A binder for this site on a bacterial stress-response A/B barrel domain-containing protein had to satisfy mixed chemistry: acidic side chains and exposed backbone groups needed polar partners, while nearby methionines and aromatic rings offered nonpolar surface to cover. All structures and binding effects described here were predicted by computation, and none was measured in the laboratory.

Target sequence: MKSITVQIQPEKSPGIDLARLTELFTALAGRAELVQHHAFDSGTDGGADFNFTFGTRNAGELWRAIVDLIYQAPEHKTHMASASMAMCSGESGWYAYIQLFHRDPSVPVVSAPGI

Starting nanobody: EVQLLESGGGLVQAGDSLRLSCAASGRIPSDYRMGWFRQAPGKEREFVAAISWSGGSTYYADSVKGRFTISRDNAKNTVYLQMNSLKPEDTAIYYCAATPGVFRIGGERRFVPWYWGQGTQVTVSS

Backbone model:
Amino acid sequence: MKSITVQIQPEKSPGIDLARLTELFTALAGRAELVQHHAFDSGTDGGADFNFTFGTRNAGELWRAIVDLIYQAPEHKTHMASASMAMCSGESGWYAYIQLFHRDPSVPVVSAPGI
Amino acid sequence: EVQLLESGGGLVQAGDSLRLSCAASGRIPSDYRMGWFRQAPGKEREFVAAISWSGGSTYYADSVKGRFTISRDNAKNTVYLQMNSLKPEDTAIYYCAATPGVFRIGGERRFVPWYWGQGTQVTVSS
């Protein structure tokens, strides 16, 4: 089973509505056709970070849903562009993560996870 | 394009020390982590140590804490891994890596490497 993790560092985009984004991620976690399990974690590694992890049997559809719900939403788009990164777990037994989004535009990303 | 080149591997005896070096070419953004992973024969690649490019934070796998020290020299664009009190179970290919981010998954840090070196062999005999 693959997973997608979205990380938000709210200090990188003042005015980001983390409470509303958390509500949207929580609602997404309730879509049983897309999300089999989830975990939300926070910490500090040079700033506050909030990590939203979703276990899925359909990573492509889940990522499309996240993009439509959050990254393409006008009220969130600019904040996510500055404050977030996202990755998909691979199938291999070693670190084979796919970078789905990164706030640094020089980081190569995959526009859709290969499934 | 970032390229990473490891050096300093070799054959040593248990209890010995080694120092690995990783020279980076190209620009490394300031919010990256540089680090080391290792892969023993027949095992999955595992995290060893990481350092922020600014040098303010270091991270270690539990299996190496107190024995290994990661450091950097920004003038030489180089990251070092000082490995002390080496054990046979430290035998592996050691890979330098650059990670554009650090995630938290299930309460644990996950360093997501984007750039890898070719690896350097470390062999610790009893």
């Amino acid at each position: 089973m693959k997973s997608i993790t979205v990380q938000i560092q709210p200090e990188k985009s003042p005015g980001i509505d983390l409470a509303r984004l958390t509500e949207l991620f929580t609602a997404l976690a309730g879509r049983a056709e897309l999300v089999q399990h989830h975990a939300f974690d926070s910490g500090t590694d040079g700033g506050a970070d909030f990590n939203f992890t979703f276990g899925t049997r359909n990573a492509g559809e889940l990522w499309r849903a996240i993009v439509d719900l959050i990254y393409q939403a006008p009220e969130h788009k600019t904040h996510m562009a500055s404050a977030s990164m996202a990755m998909c777990s691979g199938e291999s037994g070693w670190y084979a993560y796919i970078q789905l989004f990164h706030r640094d535009p020089s980081v190569p990303v995959v526009s859709a996870p290969g499934i | 394009e970032v390229q990473l080149l490891e050096s300093g591997g070799g054959l040593v005896q248990a209890g010995d020390s080694l120092r690995l070096s990783c020279a980076a070419s190209g620009r490394i953004p300031s919010d990256y982590r540089m680090g080391w992973f290792r892969q023993a024969p027949g095992k999955e690649r595992e995290f060893v140590a990481a350092i922020s490019w600014s040098g303010g934070s270091t991270y270690y796998a539990d299996s190496v804490k107190g024995r290994f020290t990661i450091s950097r020299d920004n003038a030489k664009n180089t990251v070092y891994l000082q490995m002390n009190s080496l054990k046979p179970e430290d035998t592996a290919i050691y890979y330098c890596a650059a990670t554009p981010g650090v995630f938290r998954i299930g309460g644990e840090r996950r360093f997501v490497p984007w750039y890898w070196g070719q690896g350097t062999q470390v062999t610790v005999s009893s």

Residues were numbered sequentially along each chain, without an antibody numbering scheme. The nanobody made most of its contacts through CDR3, assisted by CDR1, CDR2 and the framework. Each mutant was built from, and compared with, the best design so far, called the working design.

With phenylalanine in place of Pro100 and lysine in place of Arg109, both in CDR3, predicted affinity was essentially unchanged. Phe100 kept the backbone hydrogen bond to target His102 and the packing against target Val107, but no longer rested on the histidine. Lys109 gave up the arginine's salt bridge to target Asp45, suggesting that the bridge was dispensable or its loss offset. Neither mutation was kept.

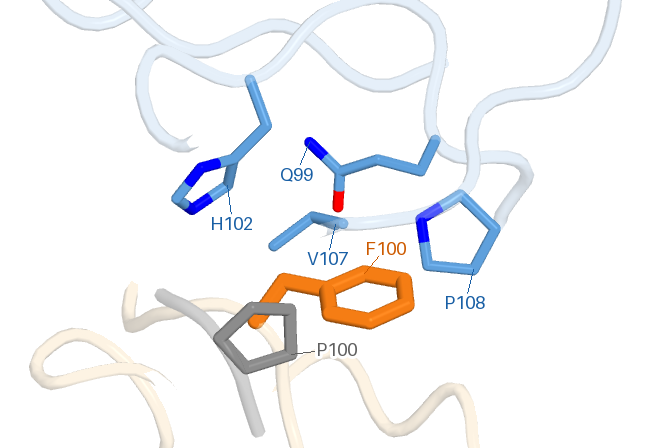
Phenylalanine in place of Pro100 near target His102 and Val107, with the old side chain gray, the new one orange and target residues blue. Throughout, dashed lines are the polar contacts of just the one model drawn; the description keeps to bonds found in a majority of the models.

Glutamate in place of Asp31 and histidine in place of Arg33, both in CDR1, raised predicted affinity. Glu31 still lay near the like charge of target Asp104, and His33 lost the arginine's hydrogen bond to the backbone of target Asp45. Binder Tyr59 also lost its bond to that aspartate. The contacts did not explain the gain, but this mutant became the working design.

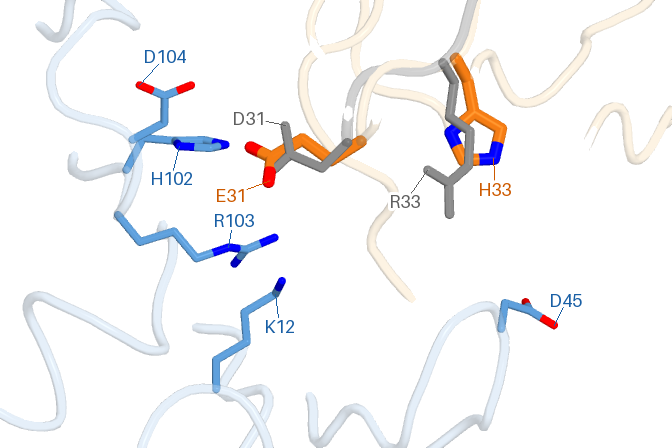
Glutamate in place of Asp31 and histidine in place of Arg33, with target Asp45, Arg103 and Asp104.

The mutant with threonine in place of Pro100 and arginine in place of Gly101 came out behind in the prediction. Arg101 reached from CDR3 to form a salt bridge with target Glu11, but also approached the positive charge of target Lys12. Thr100 lost the backbone bond to target His102, and binder Phe103 no longer packed against target Met85 and Ala86. These costs probably outweighed the new contacts, and the mutant was dropped.

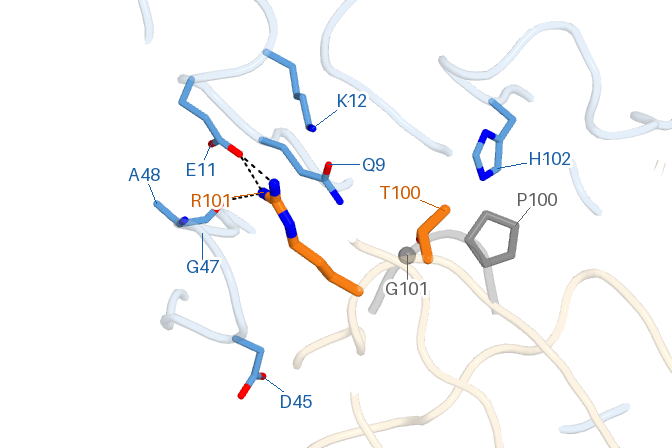
Threonine in place of Pro100 and arginine in place of Gly101 near target Glu11, Lys12 and His102, with the old binder laid onto the new pose.

With tyrosine in place of Phe103 and asparagine in place of Arg109, the nanobody was predicted to bind more tightly. Tyr103 preserved the ring's packing against target strand residues Thr5, Gln7, Met85, Ala86 and Met87, and added hydrogen bonds to the target's Ala86 backbone and Gln99. Asn109 relinquished the salt bridge to target Asp45, which gained hydrogen bonds from binder His33 and Ser57. A hydroxyl plausibly suited the polar rim of the ring's site, although the two mutations were not separated. Both were carried forward.

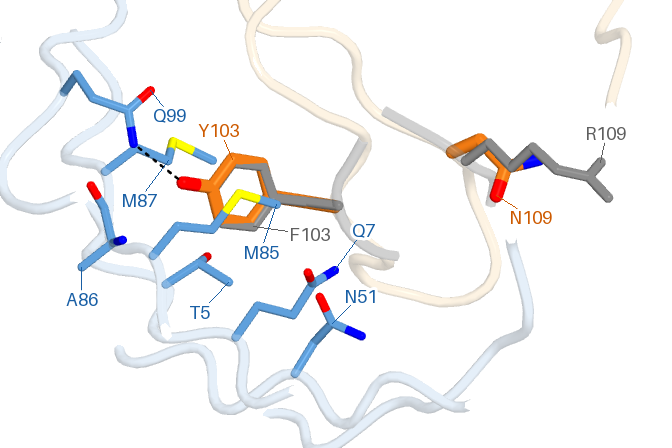
Tyrosine in place of Phe103 and asparagine in place of Arg109, with target Met85, Ala86, Met87 and Gln99.

Tyrosine in place of Pro29 in CDR1 and histidine in place of Gly106 in CDR3 made predicted affinity fall sharply. Pro29 had only grazed the target, whereas the Gly106 backbone had bonded to target Asp41. A side chain there may have crowded the loop, but the mutant could not be placed reliably, so the cause remained uncertain. The working design stood.

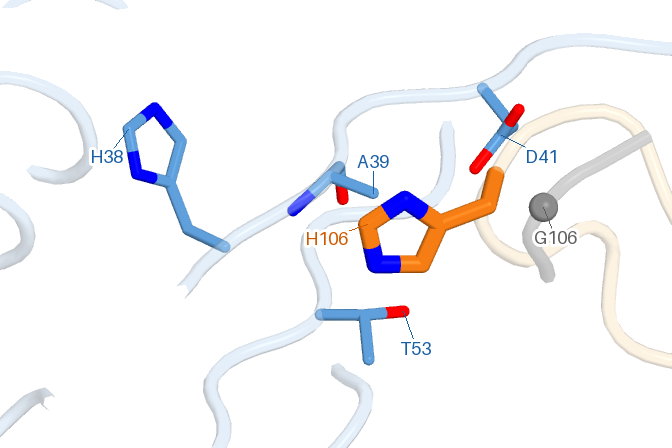
Histidine in place of Gly106 near target Asp41 and Thr53, with the mutant laid onto the earlier design's pose.

A mutant carrying serine in place of Tyr103 and lysine in place of Arg104 was predicted to bind far more weakly and was discarded. No dependable binding geometry emerged. Serine removed the ring that had covered the target's strands. Arg104 had formed a salt bridge with target Asp49 and a hydrogen bond to the backbone of target Thr44; lysine retained the charge but lacked the broad guanidinium group that could serve several partners.

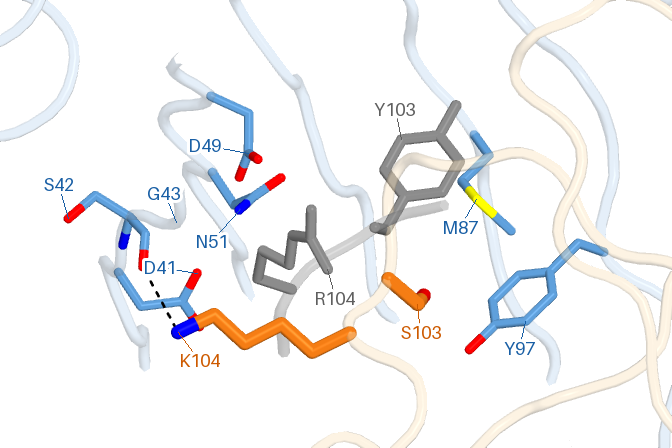
Serine in place of Tyr103 and lysine in place of Arg104, with target Asp49, Asn51 and Met87.

Lysine in place of Tyr103, paired with valine in place of Phe111, came out far behind in the prediction. The modelled arrangement was too uncertain to interpret. Because Phe111 had only brushed target Trp94 and Tyr97, the likelier cause was the exchange of an aromatic ring for a charge beside the target's methionines. Neither mutation was retained.

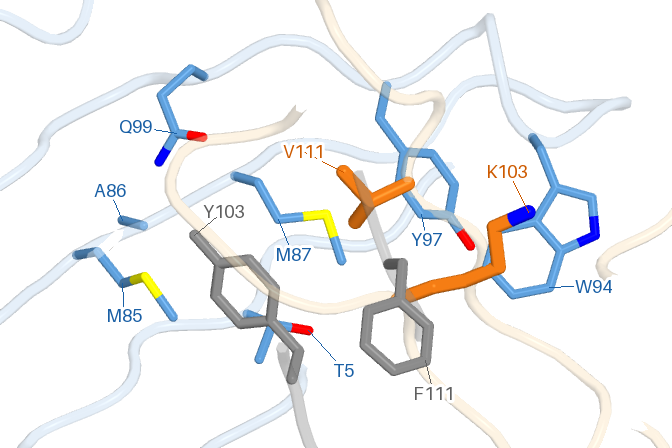
Lysine in place of Tyr103 and valine in place of Phe111, laid onto the earlier design's pose near target Met85, Met87 and Trp94.

With tyrosine in place of both Arg104 and Arg110, predicted affinity fell steeply, and the working design was left unchanged. Arg110 had lain against target Trp94, and a neutral ring could not reproduce the salt bridge from Arg104 to target Asp49. Removing positive charge near an acidic surface probably hurt, though there was no trustworthy complex to inspect.

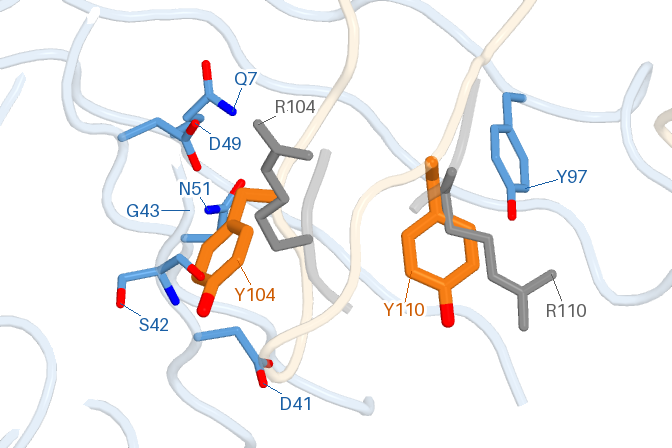
Tyrosines in place of Arg104 and Arg110, laid onto the earlier design's pose near target Asp49, Asn51 and Tyr97.

Isoleucine in place of Val102 and alanine in place of Ile105, both in CDR3, lowered predicted affinity greatly. Ile102 kept the backbone bond to target Gln7 but lost the valine's contact with target Asp45. Ala105 rested against target Thr53, whereas the isoleucine had covered target Thr5. Reduced nonpolar coverage may have contributed, but these modest shifts did not fully explain so large a loss. The mutant was set aside.

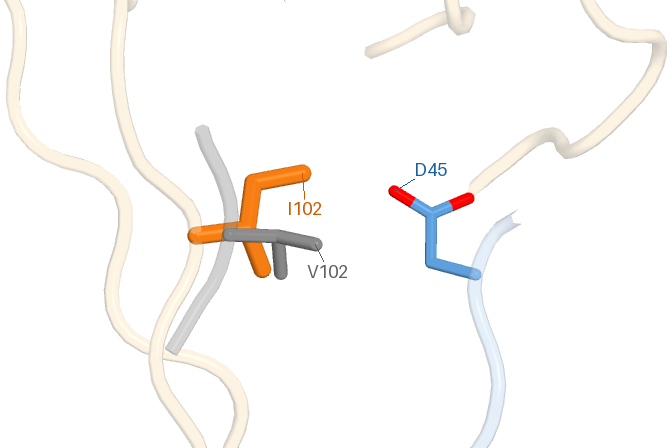
Isoleucine in place of Val102, beside target Asp45.

With asparagine in place of Tyr103 and histidine in place of Ile105, predicted binding was much weaker. Both original side chains had packed against target Thr5, and their more polar replacements presumably suited that strand surface poorly. The mutant's position on the target was unresolved, and it was not pursued.

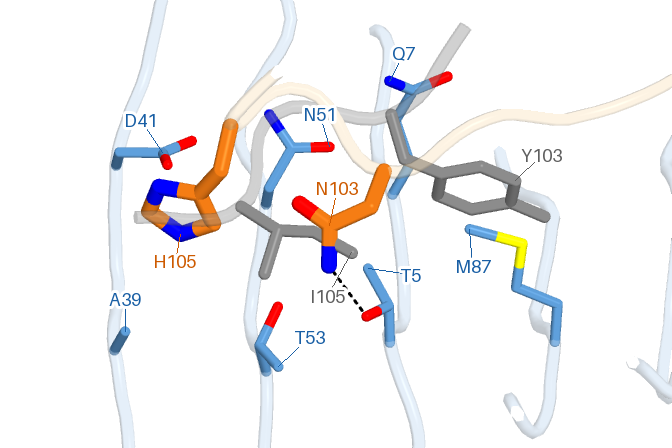
Asparagine in place of Tyr103 and histidine in place of Ile105, with target Thr5, Gln7 and Met87.

Asparagine in place of Ser52 in CDR2, together with glycine in place of Pro100, came out ahead in the prediction. Where serine had scarcely reached target Asp45, the longer Asn52 packed against it and formed a hydrogen bond. Gly100 lost the proline's packing but preserved the backbone bond to target His102, while binder Tyr32 gained a hydrogen bond to target Ser106. Either the new amide or a freer CDR3 backbone could have helped. Both mutations entered the working design.

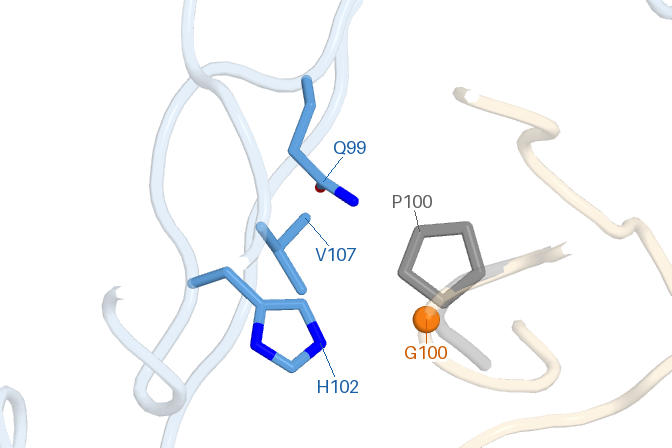
Glycine in place of Pro100, with target Gln99, His102 and Val107.

Leucine in place of Gly100 and arginine in place of Asn109 caused a large fall in predicted affinity. Leu100 added packing against target Val107, and Arg109 restored the salt bridge to target Asp45. However, binder Asn52 lost its hold on that aspartate, and binder Tyr32 lost its bond to target Ser106. The arginine may have displaced a better-suited partner. The mutant was rejected.

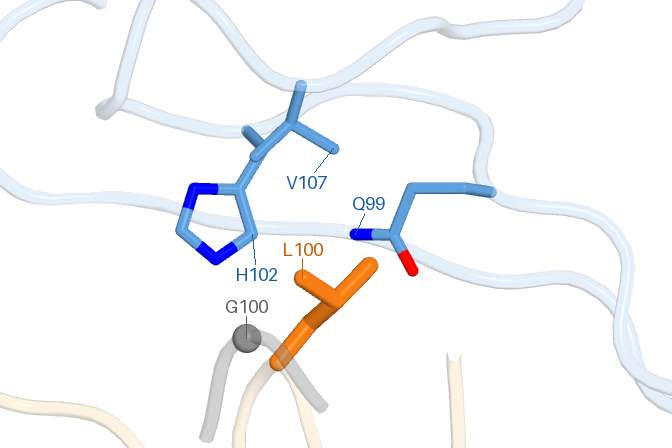
Leucine in place of Gly100, with target Gln99, His102 and Val107.

When arginine in place of Asn109 was combined with histidine in place of Trp114, the mutant was predicted to bind far more weakly. The salt bridge to target Asp45 returned, while binder His33 and Asn52 lost their hydrogen bonds to it, again suggesting competition. The smaller His114 also surrendered most of the tryptophan's packing against target Val107 and Pro108, so either CDR3 mutation could have been responsible. Neither was adopted.

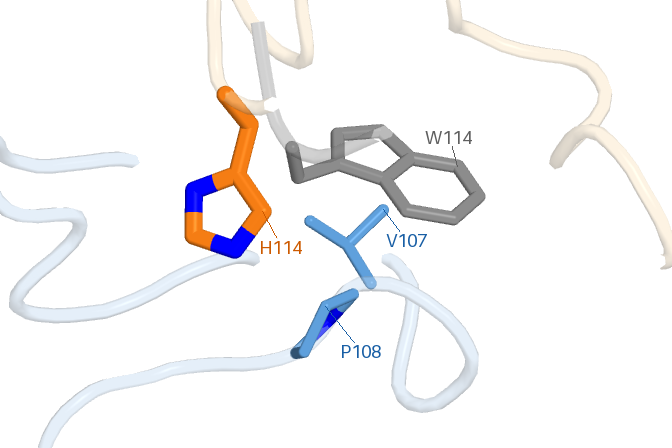
Histidine in place of Trp114, beside target Val107 and Pro108.

With leucine in place of Gly100 and tryptophan in place of Tyr115, predicted affinity fell. Neither aromatic residue at binder position 115, at the end of CDR3, made steady target contact. Leu100 packed against target Gln99 and Val107, but hydrogen bonds from binder Tyr103 to target Gln99 and from binder Tyr32 to target Ser106 disappeared. Leucine may have disturbed its neighbours, although the earlier tolerance of phenylalanine argued against a simple size limit. The working design was retained.

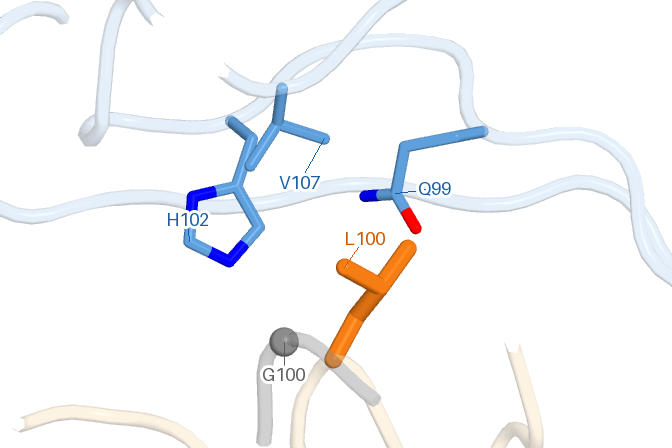
Leucine in place of Gly100, near target Gln99 and Val107.

Serine in place of Tyr103 and threonine in place of Ile105, both in CDR3, came out far behind in the prediction. The tyrosine and isoleucine had each lain against target Thr5 and Met87, and the tyrosine had also bonded to the target's Ala86 backbone and Gln99. Two short polar side chains probably left that strand surface uncovered, although the mutant could not be positioned with enough certainty to show this. Neither mutation was carried forward.

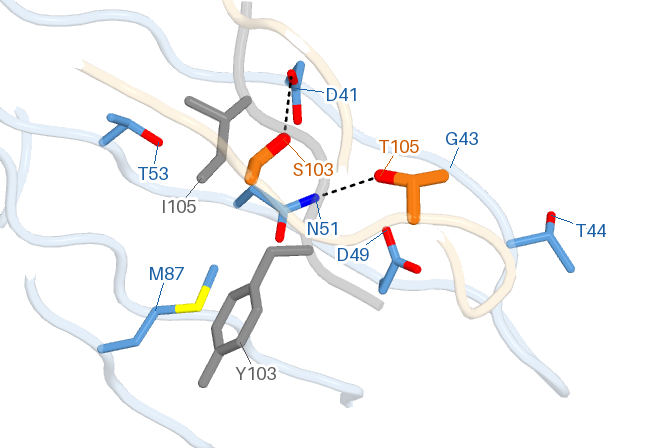
Serine in place of Tyr103 and threonine in place of Ile105, with target Asn51, Thr53 and Met87.

The best design overall carried Glu31, His33, Asn52, Gly100, Tyr103 and Asn109. It was predicted to bind far more tightly than the starting nanobody, and its interface was modelled with confidence.

Final sequence: EVQLLESGGGLVQAGDSLRLSCAASGRIPSEYHMGWFRQAPGKEREFVAAINWSGGSTYYADSVKGRFTISRDNAKNTVYLQMNSLKPEDTAIYYCAATGGVYRIGGENRFVPWYWGQGTQVTVSS

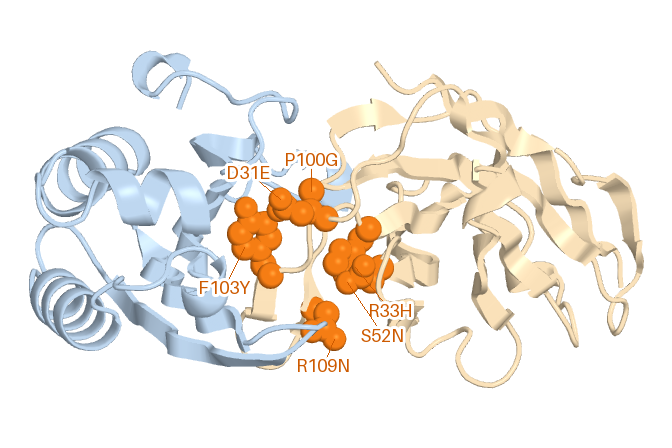
The whole final complex, with the target pale blue, the binder pale orange and side chains that differ from the start as orange spheres.

Because mutations came in pairs, individual preferences remained inferences. The predictions favored a CDR3 with tyrosine at 103 to cover target Met85 and Met87 and bond to the surrounding polar groups, arginine at 104 to pair with target Asp49, and a bulky nonpolar residue at 105 against target Thr5. Binder Gly100, Val102 and Gly106 supplied backbone hydrogen bonds, and binder Trp114 covered target Val107 and Pro108. Around target Asp45, the favored partners were the hydrogen-bonding side chains of binder His33, Asn52, Ser57 and Tyr59. The predictions disfavored small polar or charged replacements for the binder's ring at 103, substitutions at 104 through 106, leucine at 100, and a return to arginine at 109, whose salt bridge appeared to come at the expense of existing hydrogen bonds.